# Antibody Fv variants against a cupin type-2 domain-containing protein

The target, a cupin type-2 domain-containing protein: MTESVVRVTLLEQSLPDTAVGTVQVRRITLQPDVAGGPHHHNGPVFGSIESGSVFFQVDGGSPTILRAGDVFYEPADTLIDRFDATSEGVTFLGYFLVGPDQAPELTPGPPVVELLPHTEGP

The starting Fv, numbered sequentially along each chain: VH: QVQLVQSGAEVKKPGASVKVSCKASGYTFTKFFIHWVRQAPGQGLEWMGRIYPKNGATKYAPRLQDRVTMTRDTSTSTVYMELSSLRSEDTAVYYCARFDHERPNDYWGQGTTVTVSS VL: DVVMTQSPLSLPVTLGQPASISCKSSQSLENWLGSSFLHWFQQRPGQSPRRLIYKVSKRDSGVPDRFSGSGSGTDFTLKISRVEAEDVGVYYCMQGTYSLYTFGQGTRLEIK

In silico complex, binder last:
Amino acid sequence: MTESVVRVTLLEQSLPDTAVGTVQVRRITLQPDVAGGPHHHNGPVFGSIESGSVFFQVDGGSPTILRAGDVFYEPADTLIDRFDATSEGVTFLGYFLVGPDQAPELTPGPPVVELLPHTEGP
Amino acid sequence: QVQLVQSGAEVKKPGASVKVSCKASGYTFTKFFIHWVRQAPGQGLEWMGRIYPKNGATKYAPRLQDRVTMTRDTSTSTVYMELSSLRSEDTAVYYCARFDHERPNDYWGQGTTVTVSS
Amino acid sequence: DVVMTQSPLSLPVTLGQPASISCKSSQSLENWLGSSFLHWFQQRPGQSPRRLIYKVSKRDSGVPDRFSGSGSGTDFTLKISRVEAEDVGVYYCMQGTYSLYTFGQGTRLEIK
Repeated sequence: MTESVVRVTLLEQSLPDTAVGTVQVRRITLQPDVAGGPHHHNGPVFGSIESGSVFFQVDGGSPTILRAGDVFYEPADTLIDRFDATSEGVTFLGYFLVGPDQAPELTPGPPVVELLPHTEGP
Repeated sequence: QVQLVQSGAEVKKPGASVKVSCKASGYTFTKFFIHWVRQAPGQGLEWMGRIYPKNGATKYAPRLQDRVTMTRDTSTSTVYMELSSLRSEDTAVYYCARFDHERPNDYWGQGTTVTVSS
Repeated sequence: DVVMTQSPLSLPVTLGQPASISCKSSQSLENWLGSSFLHWFQQRPGQSPRRLIYKVSKRDSGVPDRFSGSGSGTDFTLKISRVEAEDVGVYYCMQGTYSLYTFGQGTRLEIK
């Protein structure tokens, strides 16, 4: 069997109810040992490592190292514990999905939701 | 109302440890980092570290990393900061604080004076 | 560590006059998406610190509009358009862009 097209699924991710109006794609380079640190985004983020490597950890889960060719997902409004360049540095594409009229944001620390009394809908 | 209430003043000898508590109320305890900041007499503010109460994850200032431990108890909405191998330069007021980078207003404990003297 | 350098360290001001405090960082405070998390705190005599300004220029609730923040990159400024007696205290900048948060050394504002 001759394969002129080879396909490998690297990631398939279901999204919760997410109104997407804009997708912004950036190539981002972190110099060696630069720590992104704990942060969250206002929308889902998908990414692909082009070169180098990065320490990656989501919401207290298992830490890992992402290397060239790896893909990753950062859920919206979820603490990303680590996105820290190794001594090799890292260059990656980030795909930032946000709602209409929103710009992608990276905010240090955990997402913030105040607990409120139950509110009736219409 | 959001409140952070700290344990009372401590007097310690060099080489001892101190454990300061900070009880949070008026918000969802697990949703915010709690920071610890100290201030020696007549000096500026020094960030010591923070804890994420949801999972207990910590980050410490490098100059204190070998001596500081932060923990939390989600059942009592309380964080703790323990500083070991105390020295005279650790004499300070120790604050816990909740501040957020994207939403208005911060909240600070009343401060806990720790005095280290022979 | 990101070093935050404030100037002046001592700032005597006549009531009703403007005041300006500079904060310089040892490296850019812009994150990967262009936002800077530079904050300003006030500590009145005998009190816990209180944040006045977050994210360079946003005022916290209840902070008078005579306080304003500005700047970008490595250079940031807190301004008080008309100093009042209640403004006496020490002012600190703090960076929160990087995971090891750092304060400036403080600026003591006094009424002369």

All structures and binding changes described here were predicted by computation, and none was measured.

## Candidate 1: heavy-chain Y52I + light-chain N31I

Heavy-chain Y52, in CDR-H2, lay against target L79 and P110. Light-chain N31, in CDR-L1, touched target L106 and hydrogen-bonded to its backbone. Carrying isoleucine at both positions, the Fv was predicted to be a far weaker binder.

The complex could not be modelled reliably, so neither replacement could be singled out. Isoleucine offers neither tyrosine's ring nor asparagine's hydrogen-bonding amide, and either loss may have mattered. The starting Fv remained the template, the best design so far and the basis for comparison.

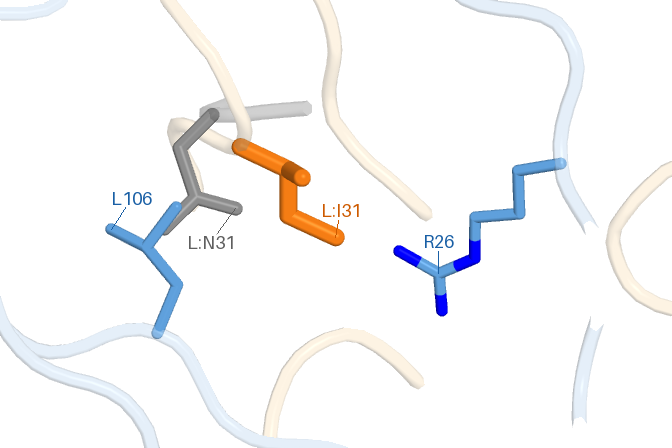
Light-chain N31I with target R26 and L106, showing the old side chain in gray, the new one in orange and target residues in blue. Dashes in these pictures mark polar contacts in a single prediction; the discussion ignores those that don't recur across predictions.

## Candidate 2: light-chain W32R

Light-chain W32, in CDR-L1, sat among target I28, L30, G36, F83, F92 and L106. Introducing arginine increased the predicted affinity, and this candidate became the template.

Arginine gave up target G36 and F92 but kept the other contacts, adding a hydrogen bond to target H39 and a backbone hydrogen bond to target R26. Its aliphatic stem probably suited the greasy pocket while its polar tip engaged the histidine.

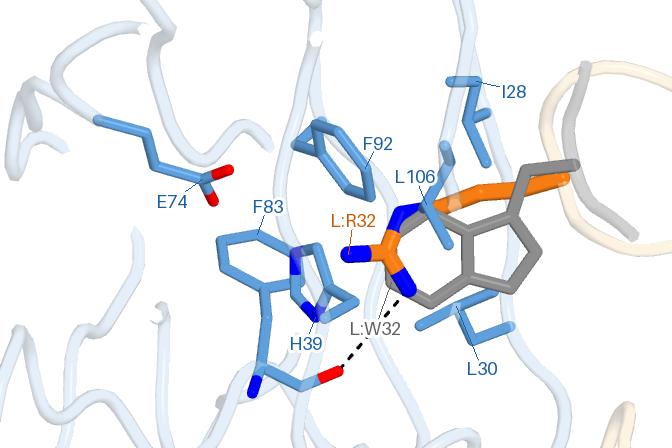
Light-chain W32R among target I28, L30, H39, E74, F83, F92 and L106.

## Candidate 3: heavy-chain R103A + light-chain S99D

Heavy-chain R103, in CDR-H3, touched target V112 and formed a salt bridge with target E114. Light-chain S99, in CDR-L3, shared a backbone-to-backbone hydrogen bond with target A35. Per the model, the pair probably enhanced recognition of the target, and both replacements were carried forward.

Alanine lost the salt bridge and only grazed target V112, which heavy-chain D100 now contacted. Light-chain D99 rested against target P38. The salt bridge was apparently dispensable, but the gain could not be assigned to either replacement alone.

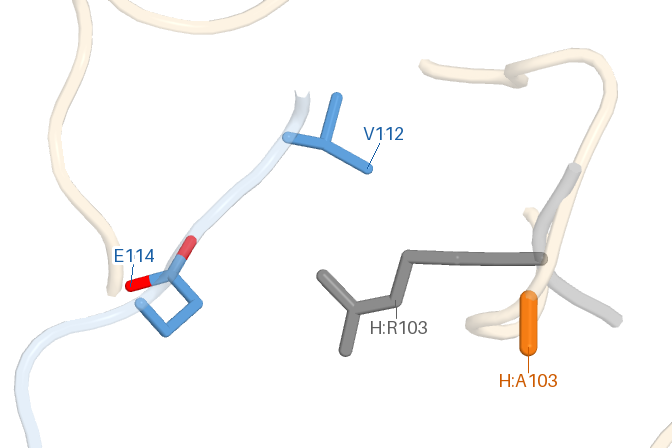
Heavy-chain R103A with target V112 and E114.

## Candidate 4: light-chain G96A

Light-chain G96, in CDR-L3, only brushed target P108. The prediction classed alanine here as affinity-enhancing, and it joined the template.

Alanine's own contact was equally faint, but other residues shifted. Heavy-chain R50 met target P38, and light-chain R32 re-engaged target L30 and F83. Packing was lost between heavy-chain D100 and target V112, light-chain N31 and target L106, and light-chain D99 and target P38. Alanine restricts the backbone more than glycine, so it may have helped indirectly by steadying the loop.

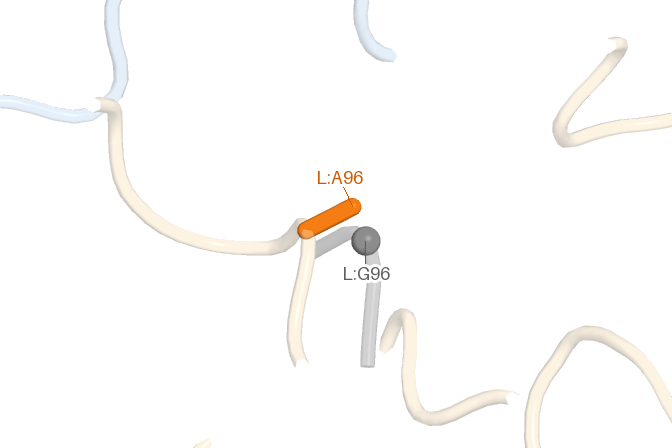
Light-chain G96A, with no target residue near enough to be drawn.

## Candidate 5: heavy-chain R50T + light-chain Y98N

Heavy-chain R50, in CDR-H2, leaned on target P38, while light-chain Y98, in CDR-L3, skimmed target V34, A35 and G36. With these replacements, the modelled interaction was severely undermined, and the template was kept.

Neither new residue held a lasting target contact. Light-chain R32 lost target L30 and F83, and light-chain D99 lost its backbone hydrogen bond with target A35. New heavy-chain contacts with target D81 and V112 apparently could not compensate.

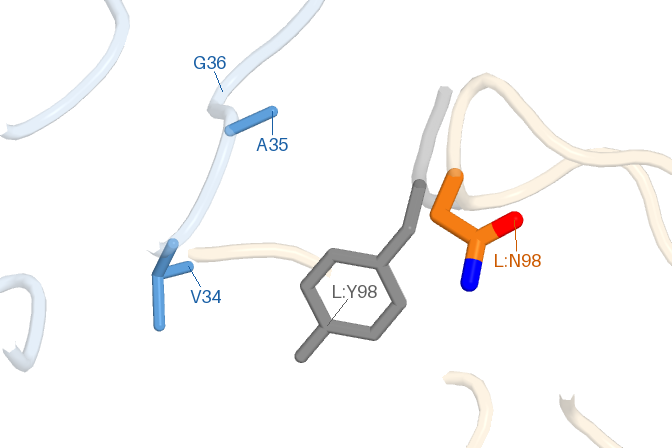
Light-chain Y98N with target V34, A35 and G36.

## Candidate 6: light-chain F37Y

Light-chain F37, in CDR-L1, covered the target strand at L106, T107 and P108. In predicted binding, the tyrosine variant was essentially unchanged, so the template stood.

Tyrosine hydrogen-bonded to the backbone of target L106 but kept close packing only with target P108. Light-chain D99 also gained a backbone hydrogen bond with target G36. The polar gains may simply have balanced the lost packing.

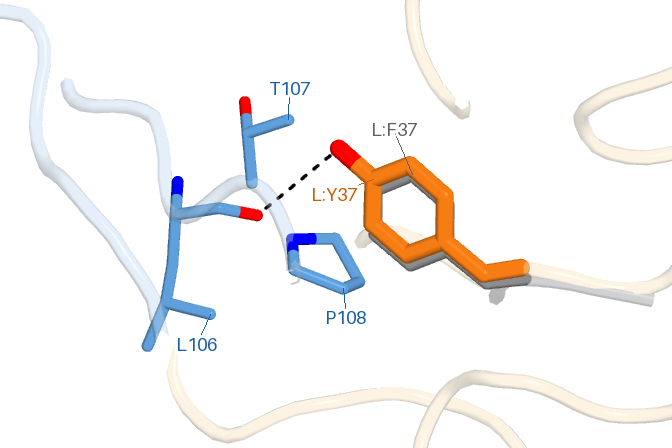
Light-chain F37Y with target L106, T107 and P108.

## Candidate 7: heavy-chain K54Y

Heavy-chain K54, in CDR-H2, formed a salt bridge with target D59. Carrying tyrosine instead, the Fv was expected to bind much like the template, which was retained.

Tyrosine found no stable partner on the target. The lost bridge probably contributed little, as is common where water competes for both charges.

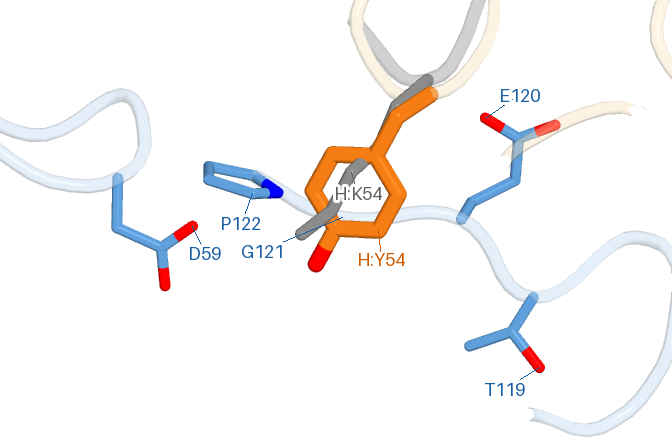
Heavy-chain K54Y with target D59 and T119 through P122.

## Candidate 8: light-chain Y98K

Light-chain Y98, with its glancing contact along target V34 to G36, was now replaced alone. Introducing lysine decreased the computed affinity, and the replacement was dropped.

Lysine made no persistent target contact. As in candidate 5, light-chain R32 lost target L30 and F83, and light-chain D99 lost its bond to target A35. A new salt bridge between light-chain K55 and target E105 did not make up the difference. The tyrosine may have supported the surrounding loops.

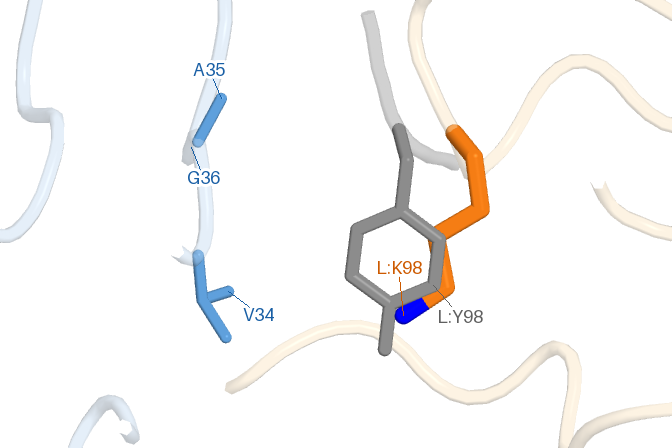
Light-chain Y98K with target V34, A35 and G36.

## Candidate 9: light-chain L33I

Light-chain L33, in CDR-L1, nestled among target R26, F96, P104, E105 and L106. According to the model, isoleucine probably left recognition intact, and the template stayed.

Isoleucine met target R26 through a backbone hydrogen bond and preserved the other contacts, suggesting that this site tolerated different branching.

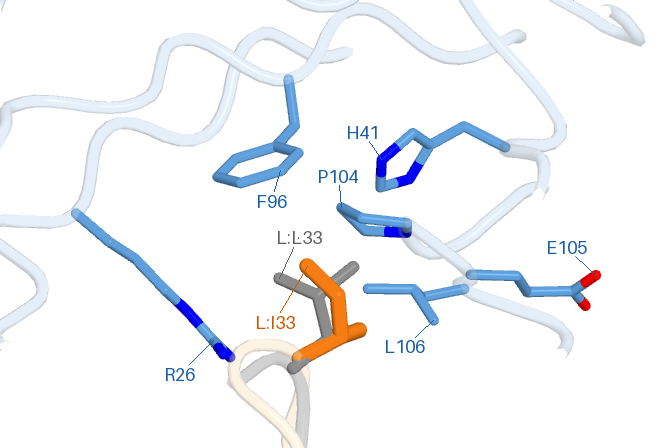
Light-chain L33I with target R26, H41, F96 and P104 through L106.

## Candidate 10: light-chain Y98H

Histidine put a smaller, more polar ring where light-chain Y98 had grazed target V34, A35 and G36. The replacement was predicted to be affinity-reducing and was not kept.

Histidine still brushed target A35 and G36, and heavy-chain D100 gained contact with target V112. These small shifts did not explain the decline. As with lysine and asparagine, the absence of tyrosine's larger ring may have mattered.

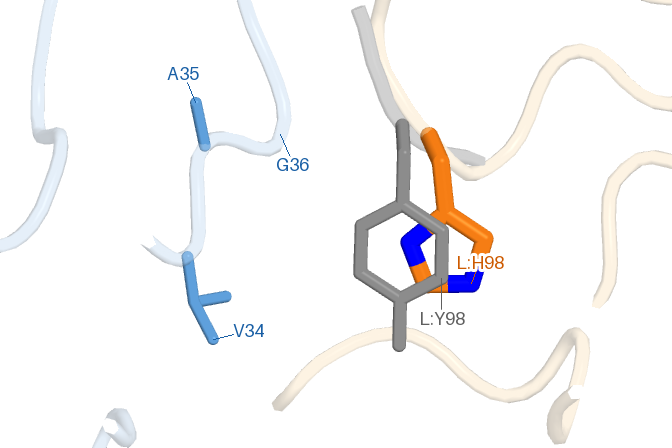
Light-chain Y98H with target V34, A35 and G36.

## Candidate 11: heavy-chain H101G

Heavy-chain H101, in CDR-H3, rested on target P108. With glycine in its place, the modelled interaction was largely undisturbed, and the template was unchanged.

Glycine made no consistent target contact, so the histidine's packing was probably a minor contribution.

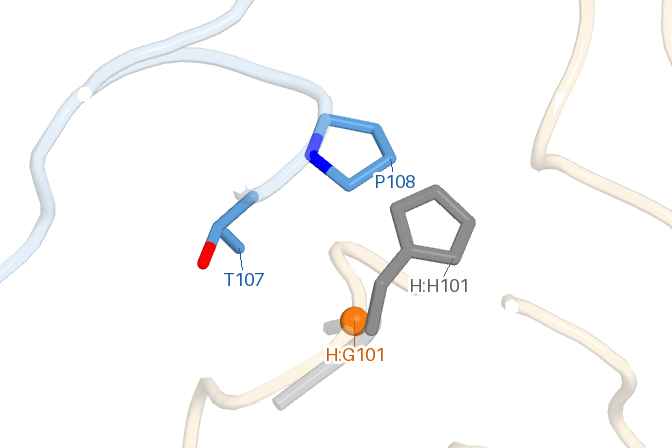
Heavy-chain H101G with target T107 and P108.

## Candidate 12: light-chain N31M

In the template, light-chain N31 hydrogen-bonded to the backbone of target L106. In predicted binding, the methionine variant was impaired, and it was set aside.

Methionine lay against target V34 and G36 instead, and light-chain D99 came near the similarly charged target D84. Losing the hydrogen bond was a plausible cause, consistent with candidate 1, although charge repulsion may have contributed.

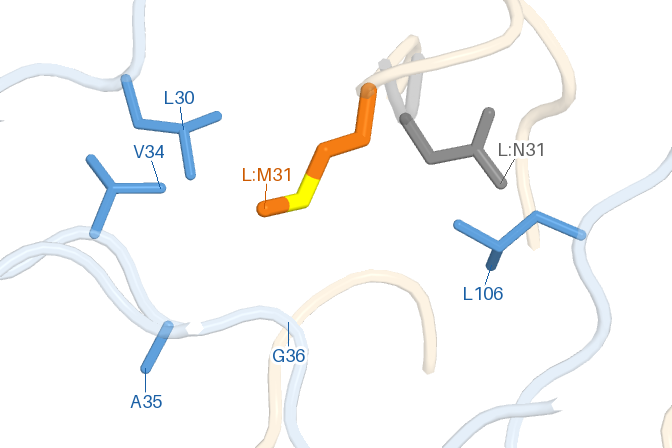
Light-chain N31M with target L30, V34, A35, G36 and L106.

## Candidate 13: heavy-chain H101N + light-chain R32E

Heavy-chain H101 touched target P108. Light-chain R32 contacted target I28, L30, F83 and L106 and hydrogen-bonded to target H39 and R26. Carrying both replacements, the Fv was predicted to be a much weaker binder, and neither was adopted.

Asparagine hydrogen-bonded to the backbone of target P108, and other heavy-chain contacts appeared. Glutamate kept only target L106 and the backbone bond to target R26, while light-chain D99 lost target A35 and G37. Since heavy-chain position 101 had tolerated glycine, the likelier cause was a shorter, acidic side chain at the largely hydrophobic pocket, though it was not tested alone.

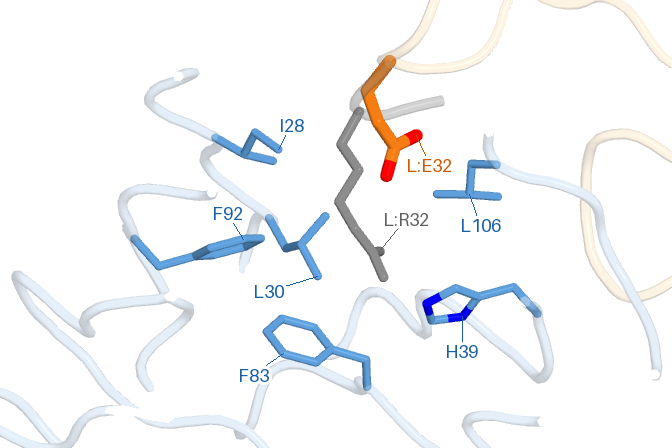
Light-chain R32E with target I28, L30, H39, F83, F92 and L106.

## Candidate 14: light-chain L33T

Threonine replaced light-chain L33, which lay against target R26, F96 and P104 through L106. The computed interaction was about as strong after this replacement as before, so the template kept leucine.

Threonine retained most of the packing, with a backbone hydrogen bond to target R26 and a further bond to the backbone of target L106. Elsewhere, heavy-chain K54 lost its salt bridge. Hydrogen bonding may have offset the smaller hydrophobic surface.

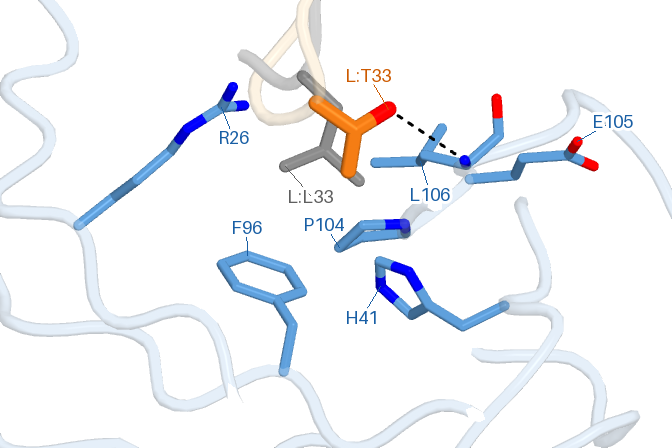
Light-chain L33T with target R26, H41, F96 and P104 through L106.

## Candidate 15: light-chain F37W + T97I

Light-chain F37 lay along target L106, T107 and P108, and light-chain T97, in CDR-L3, just reached target G36. Per the model, the pair probably impaired recognition severely, and the template was kept.

Tryptophan held target T107 and P108 but lost L106, and isoleucine made no lasting contact. Heavy-chain R50 lost target P38, light-chain R32 lost target F83, and light-chain D99 lost its bond to target A35. Added bulk may have displaced the loops, but either replacement could have been responsible.

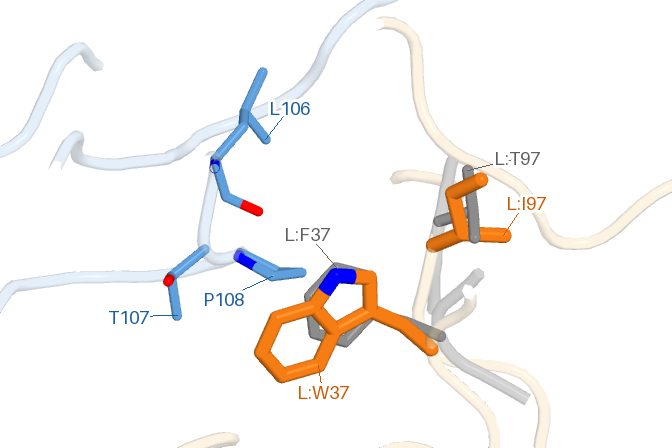
Light-chain F37W + T97I with target L106, T107 and P108.

## The best design and what the target favors

The best design overall was candidate 4: VH: QVQLVQSGAEVKKPGASVKVSCKASGYTFTKFFIHWVRQAPGQGLEWMGRIYPKNGATKYAPRLQDRVTMTRDTSTSTVYMELSSLRSEDTAVYYCARFDHEAPNDYWGQGTTVTVSS VL: DVVMTQSPLSLPVTLGQPASISCKSSQSLENRLGSSFLHWFQQRPGQSPRRLIYKVSKRDSGVPDRFSGSGSGTDFTLKISRVEAEDVGVYYCMQATYDLYTFGQGTRLEIK

It carried heavy-chain R103A and light-chain W32R + G96A + S99D. It was predicted to bind far better than the starting Fv, with a confidently modelled interface.

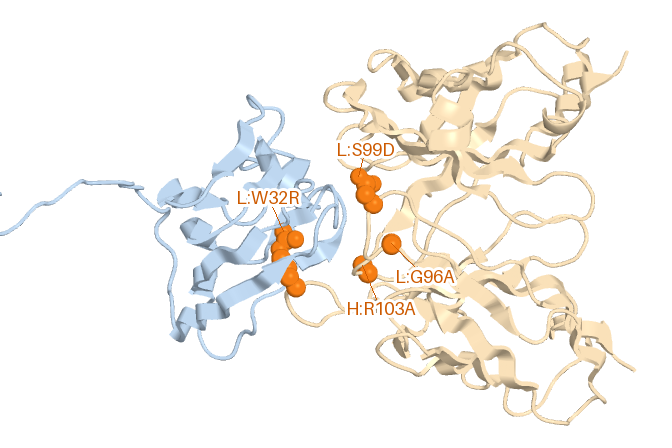
The whole final complex, with the target in pale blue, the binder in pale orange and side chains that differ from the start as orange spheres.

The predictions favored an interface anchored by light-chain CDR-L1: asparagine at 31 to bond with the target backbone, and arginine at 32 to line the hydrophobic pocket and reach target H39. Leucine, isoleucine or threonine served at light-chain 33, and phenylalanine or tyrosine at 37. In light-chain CDR-L3, they favored alanine at 96, tyrosine at 98 and, together with heavy-chain A103, aspartate at 99.

Heavy-chain F33, R50 and Y52 covered target P38, L79 and P110, although none was tested alone, while heavy-chain K54 and H101 appeared replaceable. The predictions argued against hydrophobic replacements at light-chain 31 and against giving up light-chain Y98, despite its faint contact. On the weaker evidence of paired replacements, they also disfavored an acid at light-chain 32 and extra bulk at light-chain 37 and 97.